Interviewer: What surface does this minibinder cover on SarZ, a bacterial transcriptional regulator?

The target sequence is: MDQDYKTYMKLENQLCFKLYAASRMVTSTYTQFLKPLGLTYTQYIVFLVLWEKDGITVGQLCEKLYLDNGTITPIIKKMQSQGYLERVRSSNDDRIVIIYLTDEGKKLQEKVKDIPKLMNGCLELSDEKKVQLYDLLQDFLNSNDSKKNRRQL

The starting binder is: PSFEEAVERMEALRREIVQASAEGRRKELAAAKEELLDVIIELGDQYKDDPVLSEKIDDLFNFMIEVFNQNRPYDEEFTQQFLAHIAAIRAAKQ

In silico complex, binder last:
Amino acid sequence: MDQDYKTYMKLENQLCFKLYAASRMVTSTYTQFLKPLGLTYTQYIVFLVLWEKDGITVGQLCEKLYLDNGTITPIIKKMQSQGYLERVRSSNDDRIVIIYLTDEGKKLQEKVKDIPKLMNGCLELSDEKKVQLYDLLQDFLNSNDSKKNRRQL
Amino acid sequence: PSFEEAVERMEALRREIVQASAEGRRKELAAAKEELLDVIIELGDQYKDDPVLSEKIDDLFNFMIEVFNQNRPYDEEFTQQFLAHIAAIRAAKQ
Repeated sequence: MDQDYKTYMKLENQLCFKLYAASRMVTSTYTQFLKPLGLTYTQYIVFLVLWEKDGITVGQLCEKLYLDNGTITPIIKKMQSQGYLERVRSSNDDRIVIIYLTDEGKKLQEKVKDIPKLMNGCLELSDEKKVQLYDLLQDFLNSNDSKKNRRQL
Repeated sequence: PSFEEAVERMEALRREIVQASAEGRRKELAAAKEELLDVIIELGDQYKDDPVLSEKIDDLFNFMIEVFNQNRPYDEEFTQQFLAHIAAIRAAKQ
């Protein structure tokens, strides 16, 4: 309607770009710590879920990680090839794949035990701002996850 | 399969991905993407004890995961990046 579009079209005013840039910076920082161990960031977050509880379906893993099956399945296949997990088809439904850690997959947790502390030291925000950012991101994820937010109507 | 057979298969699958995408053949596209990743994984496992070669194969795997996850177009830039990964794998094999 007027010239306001030129102002909000400036890159510095783009919230979506800030999310994109922050995500790349975080994953790049993780890559520095994970690459010597032969791991990618996406493998690491798969492990975080499975170290808490294995024996979950690929579908449950997708839900926890906000990733689709097309992204998760090849990563799981690679991790199986590396000897870290096994994929087992459900006896009740062969379309359902269940993920179990091997002993080697369980043992890997010890090798990466310092990564949460290292990442916390790399995030140059006060603890209060980190909590605020966590809450805002959680609210954003809840609002945009139709599979988990059944109360939107 | 030999190293050269695996590399030739990966290149053939890259061409099939481009073709199937351009023609809107969704099932054939999905199958080619899955087979390409499987071939890359198998090649990496075959050479897991060669750290330089294994790293270049992993770089290709991660490149393809990024392409698929971001729904990047299968254009000339994609083809040139794919071929650069292949060249790096061949150089590391020597």

Designer: It covers a mostly helical patch where the target's P74 and I75 offer nonpolar surface, with K77 and K78 supplying positive charge and T71 a polar group. The binder's second and third helices lie against it. Nothing here is measured in a lab: the structures are computed, and each effect is judged from the predicted interface.

Interviewer: The first step changes the binder's I to L at position 41 and N to D at position 62. What happens?

Designer: I41, in helix 2, rests against the target's K77 and K78, while N62, in helix 3, meets its T40. Predicted affinity is lower. The variant has no reliable pose, so contacts cannot explain the loss, and neither change can be singled out.

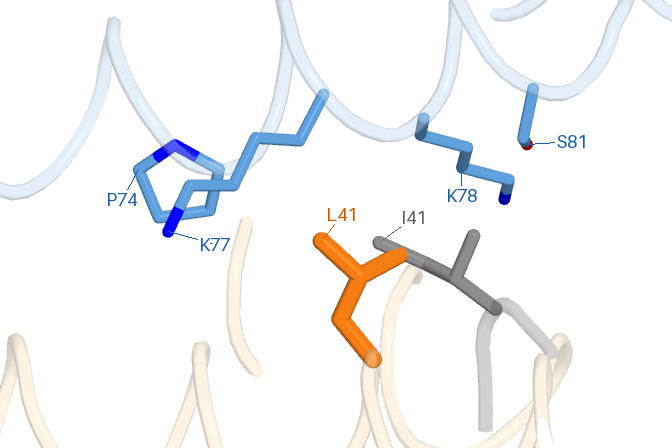
I to L at position 41, with the old side chain gray, the new one orange and target residues P74, K77, K78 and S81 blue. Only one of the repeated predictions is pictured each time, with dashes for its possible hydrogen bonds; only those that persist from model to model count as bonds in the text.

Interviewer: What about D to A at position 58 with N to D at position 69?

Designer: In helix 3, D58 forms a salt bridge with target K78, and N69 hydrogen-bonds to target T71. The modelled interaction gets far weaker, and the binder's placement becomes uncertain. Disturbing both polar contacts may be responsible, though their shares are unknown.

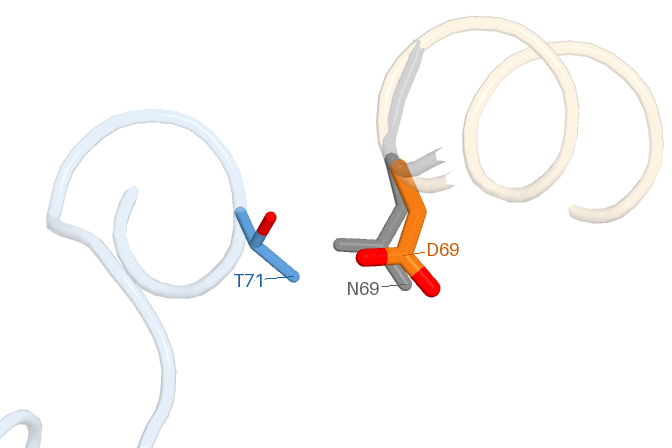
N to D at position 69 near target T71, with the variant laid onto the earlier pose.

Interviewer: And A to G at position 87?

Designer: A87, in helix 4, has no lasting contact with the target. Predicted affinity is about the same. Glycine makes none either, which probably explains why.

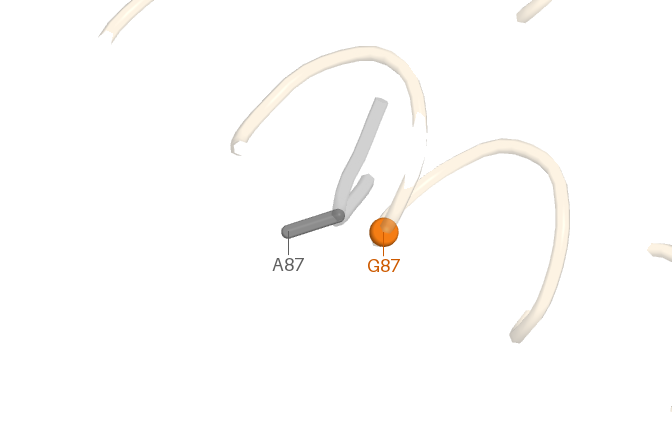
A to G at position 87, with no target residue close enough to draw.

Interviewer: How does I to D at position 41 fare?

Designer: This replaces the isoleucine lying against target K77 and K78. Predicted affinity is much lower, with no dependable pose. An acid might seem suited to lysines, but the isoleucine probably covers their hydrocarbon stems, which aspartate would do poorly. The start remains the best design so far.

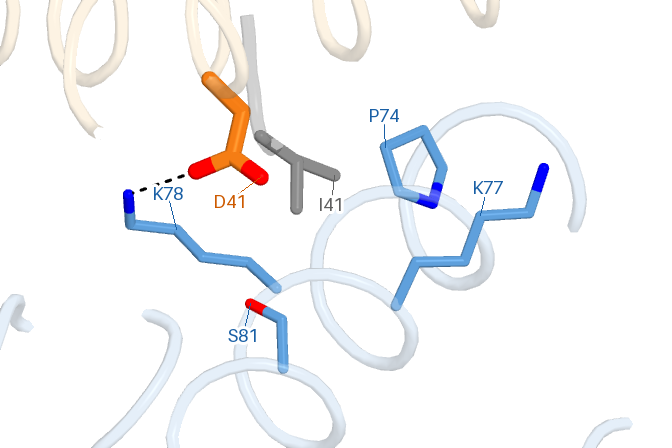
I to D at position 41, beside target P74, K77, K78 and S81.

Interviewer: What follows from F to Q at position 68?

Designer: The binder's F68, in helix 3, makes no consistent target contact. The modelled interaction gets far stronger, and this becomes the best design so far. Glutamine hydrogen-bonds to the backbone of target G70, so it likely satisfies a polar group that phenylalanine cannot.

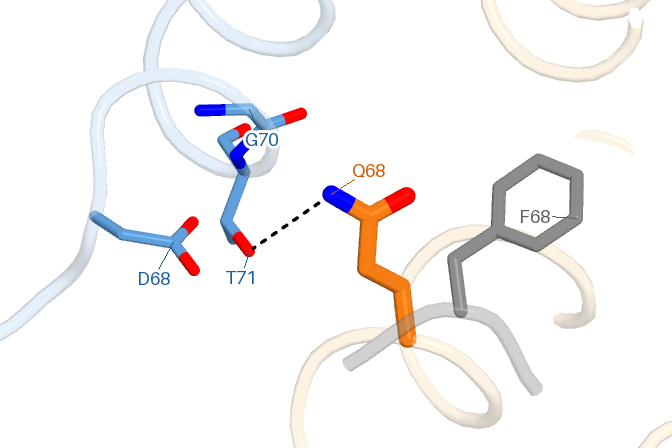
F to Q at binder position 68, near target D68, G70 and T71.

Interviewer: On that design, what does D to N at position 38 do?

Designer: D38, in helix 2, makes a salt bridge with target K77. Predicted affinity is far lower. Asparagine still hydrogen-bonds to K77, but the binder's E34 loses its bridge to that lysine, I65 leaves target P74, and Q68 lets go of target G70. New contacts from binder D45 to target S81 and binder N62 to target T40 do not compensate. The charge probably helps hold the whole interface in register.

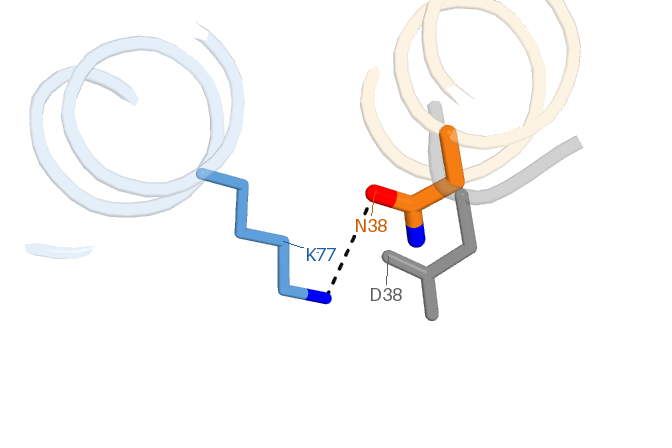
D to N at position 38, beside target K77.

Interviewer: And D to T at position 45?

Designer: D45, in helix 2, only grazes target S81. The modelled interaction is essentially unchanged. Threonine grazes it too, suggesting that this position contributes little.

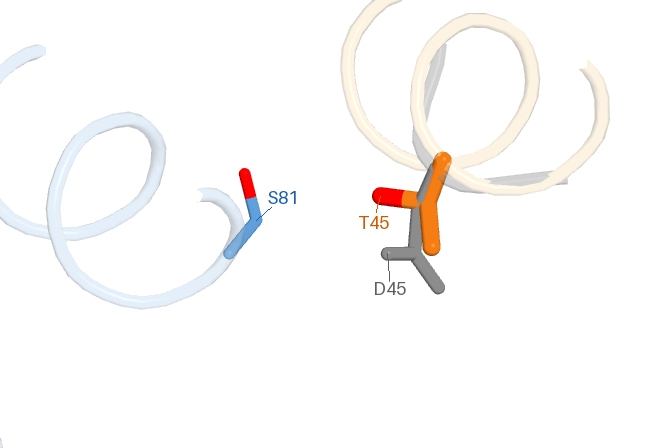
D to T at position 45, beside target S81.

Interviewer: Suppose D to L at position 45 comes with Q to K at position 68?

Designer: D45 brushes target S81, and Q68 bonds to the backbone of target G70. Predicted affinity stays roughly level, so neither change is kept. Leucine hardly meets S81, while the binder's K68 forms a salt bridge with the target's D68. One polar contact may be standing in for another, although the paired changes leave that uncertain.

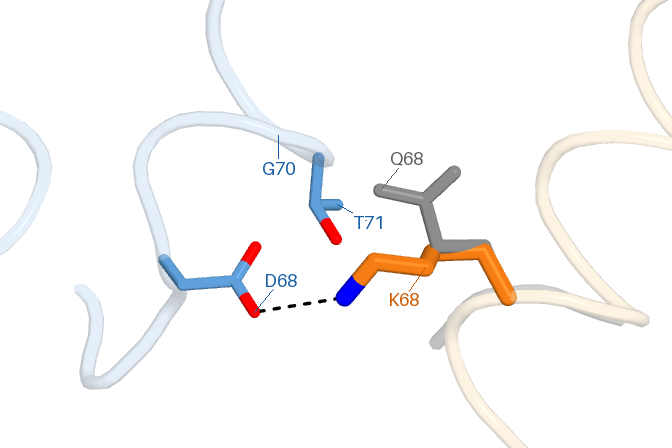
Q to K at binder position 68, near target D68, G70 and T71.

Interviewer: What about I to W at position 41?

Designer: Again the isoleucine against target K77 and K78 is replaced. The modelled interaction gets much weaker, and no trustworthy pose emerges. Tryptophan is probably too bulky. Taken with aspartate and, less clearly, leucine, this suggests that shape matters here as well as nonpolar character.

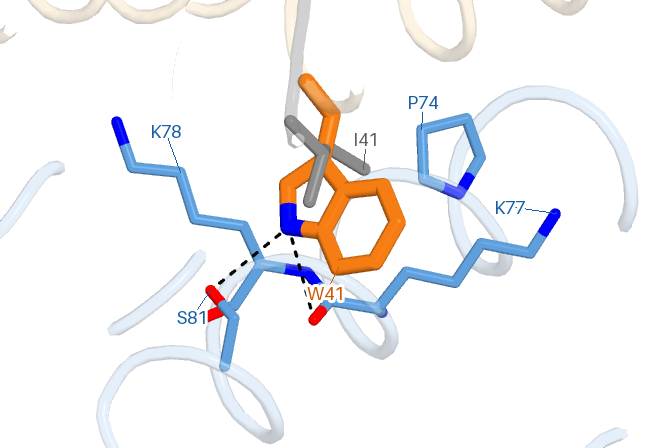
I to W at position 41, beside target P74, K77, K78 and S81.

Interviewer: The next step pairs E to Q at position 34 with F to E at position 61. What is the result?

Designer: E34, in helix 2, pairs with the charge of target K77, and F61, in helix 3, lies against target P74 and K78. Predicted affinity is far lower, and the binder cannot be placed with confidence. Removing a salt bridge could hurt, as could putting a charge against proline; this step cannot separate them.

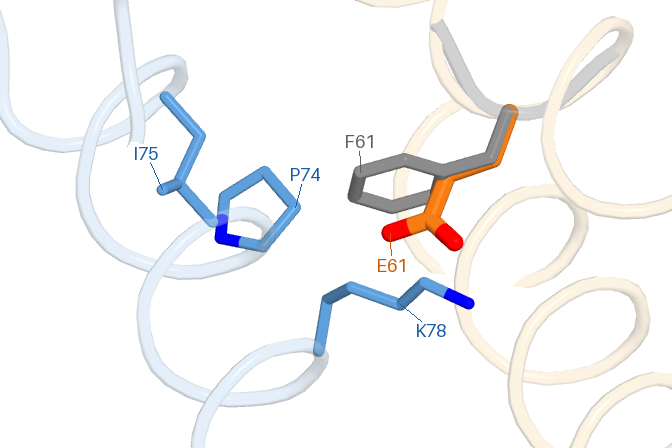
F to E at position 61 near target P74, I75 and K78, with the variant laid onto the earlier pose.

Interviewer: How about L to F at position 37 with Q to N at position 68?

Designer: L37, in helix 2, sits on target P74, and Q68 bonds to the backbone of target G70. The modelled interaction gets stronger, and both changes carry forward. Each new residue keeps its predecessor's contact. The ring may cover proline better, or the shorter amide may bond with less loss of flexibility, but neither can take the credit alone.

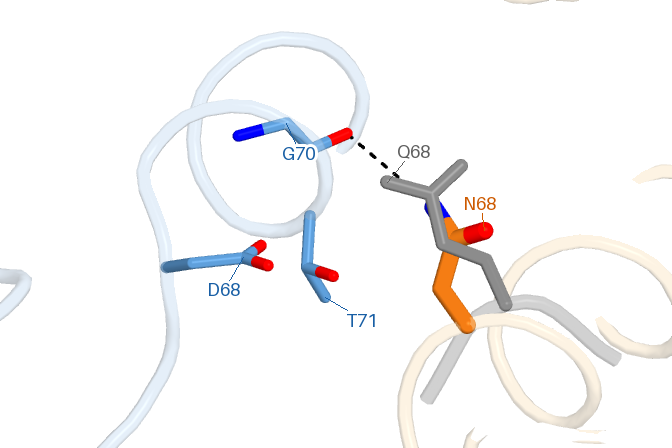
Q to N at binder position 68, near target D68, G70 and T71.

Interviewer: And N to I at position 69?

Designer: In the best design so far, N69 only skims the target's T42, L67 and T71. Predicted affinity is higher, so the change is kept. Isoleucine settles against L67 and T71, probably because its branched hydrocarbon suits leucine and the methyl group of threonine.

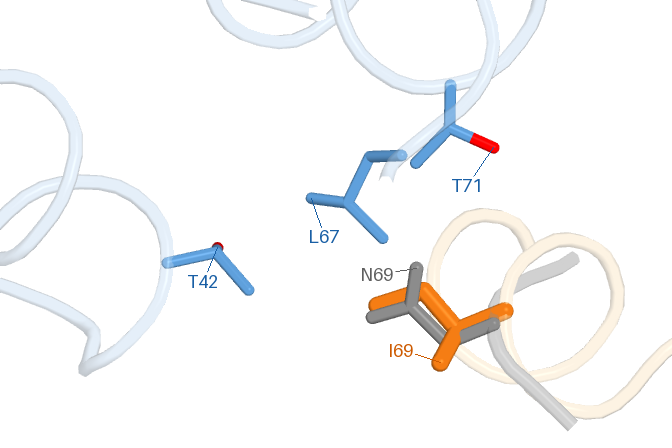
N to I at position 69, near target T42, L67 and T71.

Interviewer: What does I to F at position 65 do?

Designer: I65, in helix 3, nestles against target P74 and I75. The modelled interaction gets far weaker. Phenylalanine lies on target T42 and T71 instead, and the binder's N68 loses both its bond to target G70 and its contact with T71, although binder F61 now reaches target I75. The larger ring seems to crowd out its neighbour.

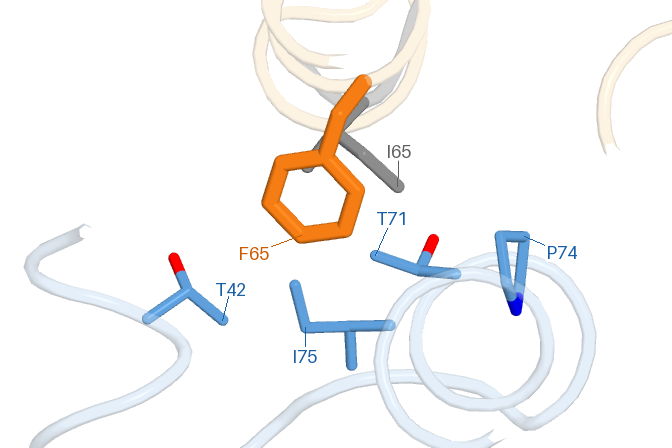
I to F at position 65, near target T42, T71, P74 and I75.

Interviewer: And F to L at position 61?

Designer: F61 touches target P74 and K78. There is little difference in predicted affinity, and phenylalanine stays. Leucine keeps only K78. The binder's I41 picks up P74 while I65 loses it, and E34 loses its bridge to target K77. A smaller nonpolar residue appears tolerable because the packing rearranges.

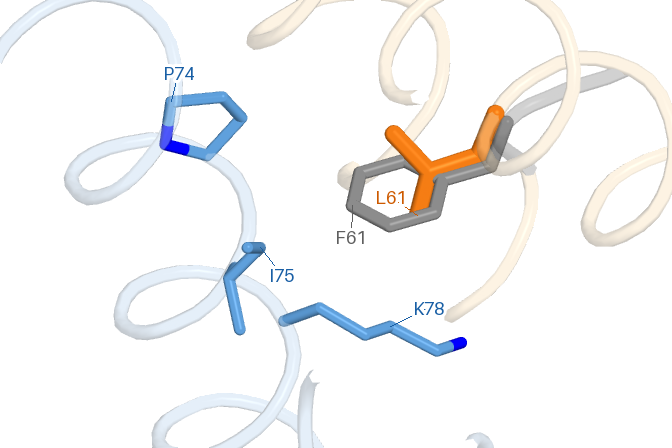
F to L at position 61, near target P74, I75 and K78.

Interviewer: What about E to Q at position 8?

Designer: E8, in helix 1, has no persistent target contact. The modelled interaction holds about steady, and the change is not kept. Glutamine also finds no partner, so this charge probably matters little to the interface.

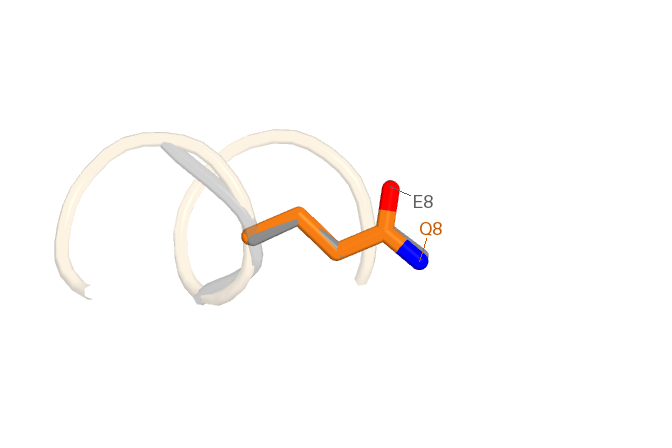
E to Q at position 8, with no target residue close enough to draw.

Interviewer: Which design ranks highest overall?

Designer: The one with L to F at position 37, F to N at position 68 by way of Q, and N to I at position 69. Its predicted affinity is far higher than the start's, and its interface is modelled with confidence.

Its sequence is: PSFEEAVERMEALRREIVQASAEGRRKELAAAKEELFDVIIELGDQYKDDPVLSEKIDDLFNFMIEVNIQNRPYDEEFTQQFLAHIAAIRAAKQ

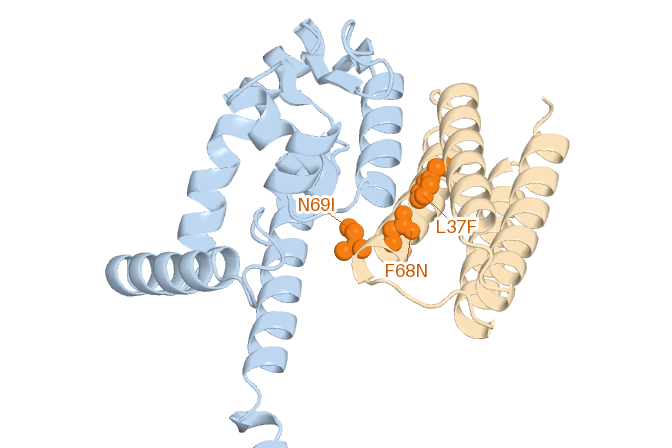
The whole final complex, with the target pale blue, the binder pale orange and side chains that differ from the start as orange spheres.

Interviewer: So what does this target want from a binder?

Designer: The predictions favor a closely fitted nonpolar core bordered by acids. Binder F37, F61 and I65 cover target P74, with I65 also reaching I75, and binder I41 lies along the target's K77 and K78. Acids at binder positions 34 and 38 pair with K77, and one at 58 with K78, though only the charge at 38 is tested alone. Nearby, the predictions favor an amide at position 68 for the backbone of target G70, and isoleucine at 69 against target L67 and T71.

They tolerate leucine at binder position 61 and the changes tried at 8, 45 and 87. They argue against neutralizing position 38, putting an acid at 41, or replacing the isoleucines at 41 and 65 with large aromatic rings.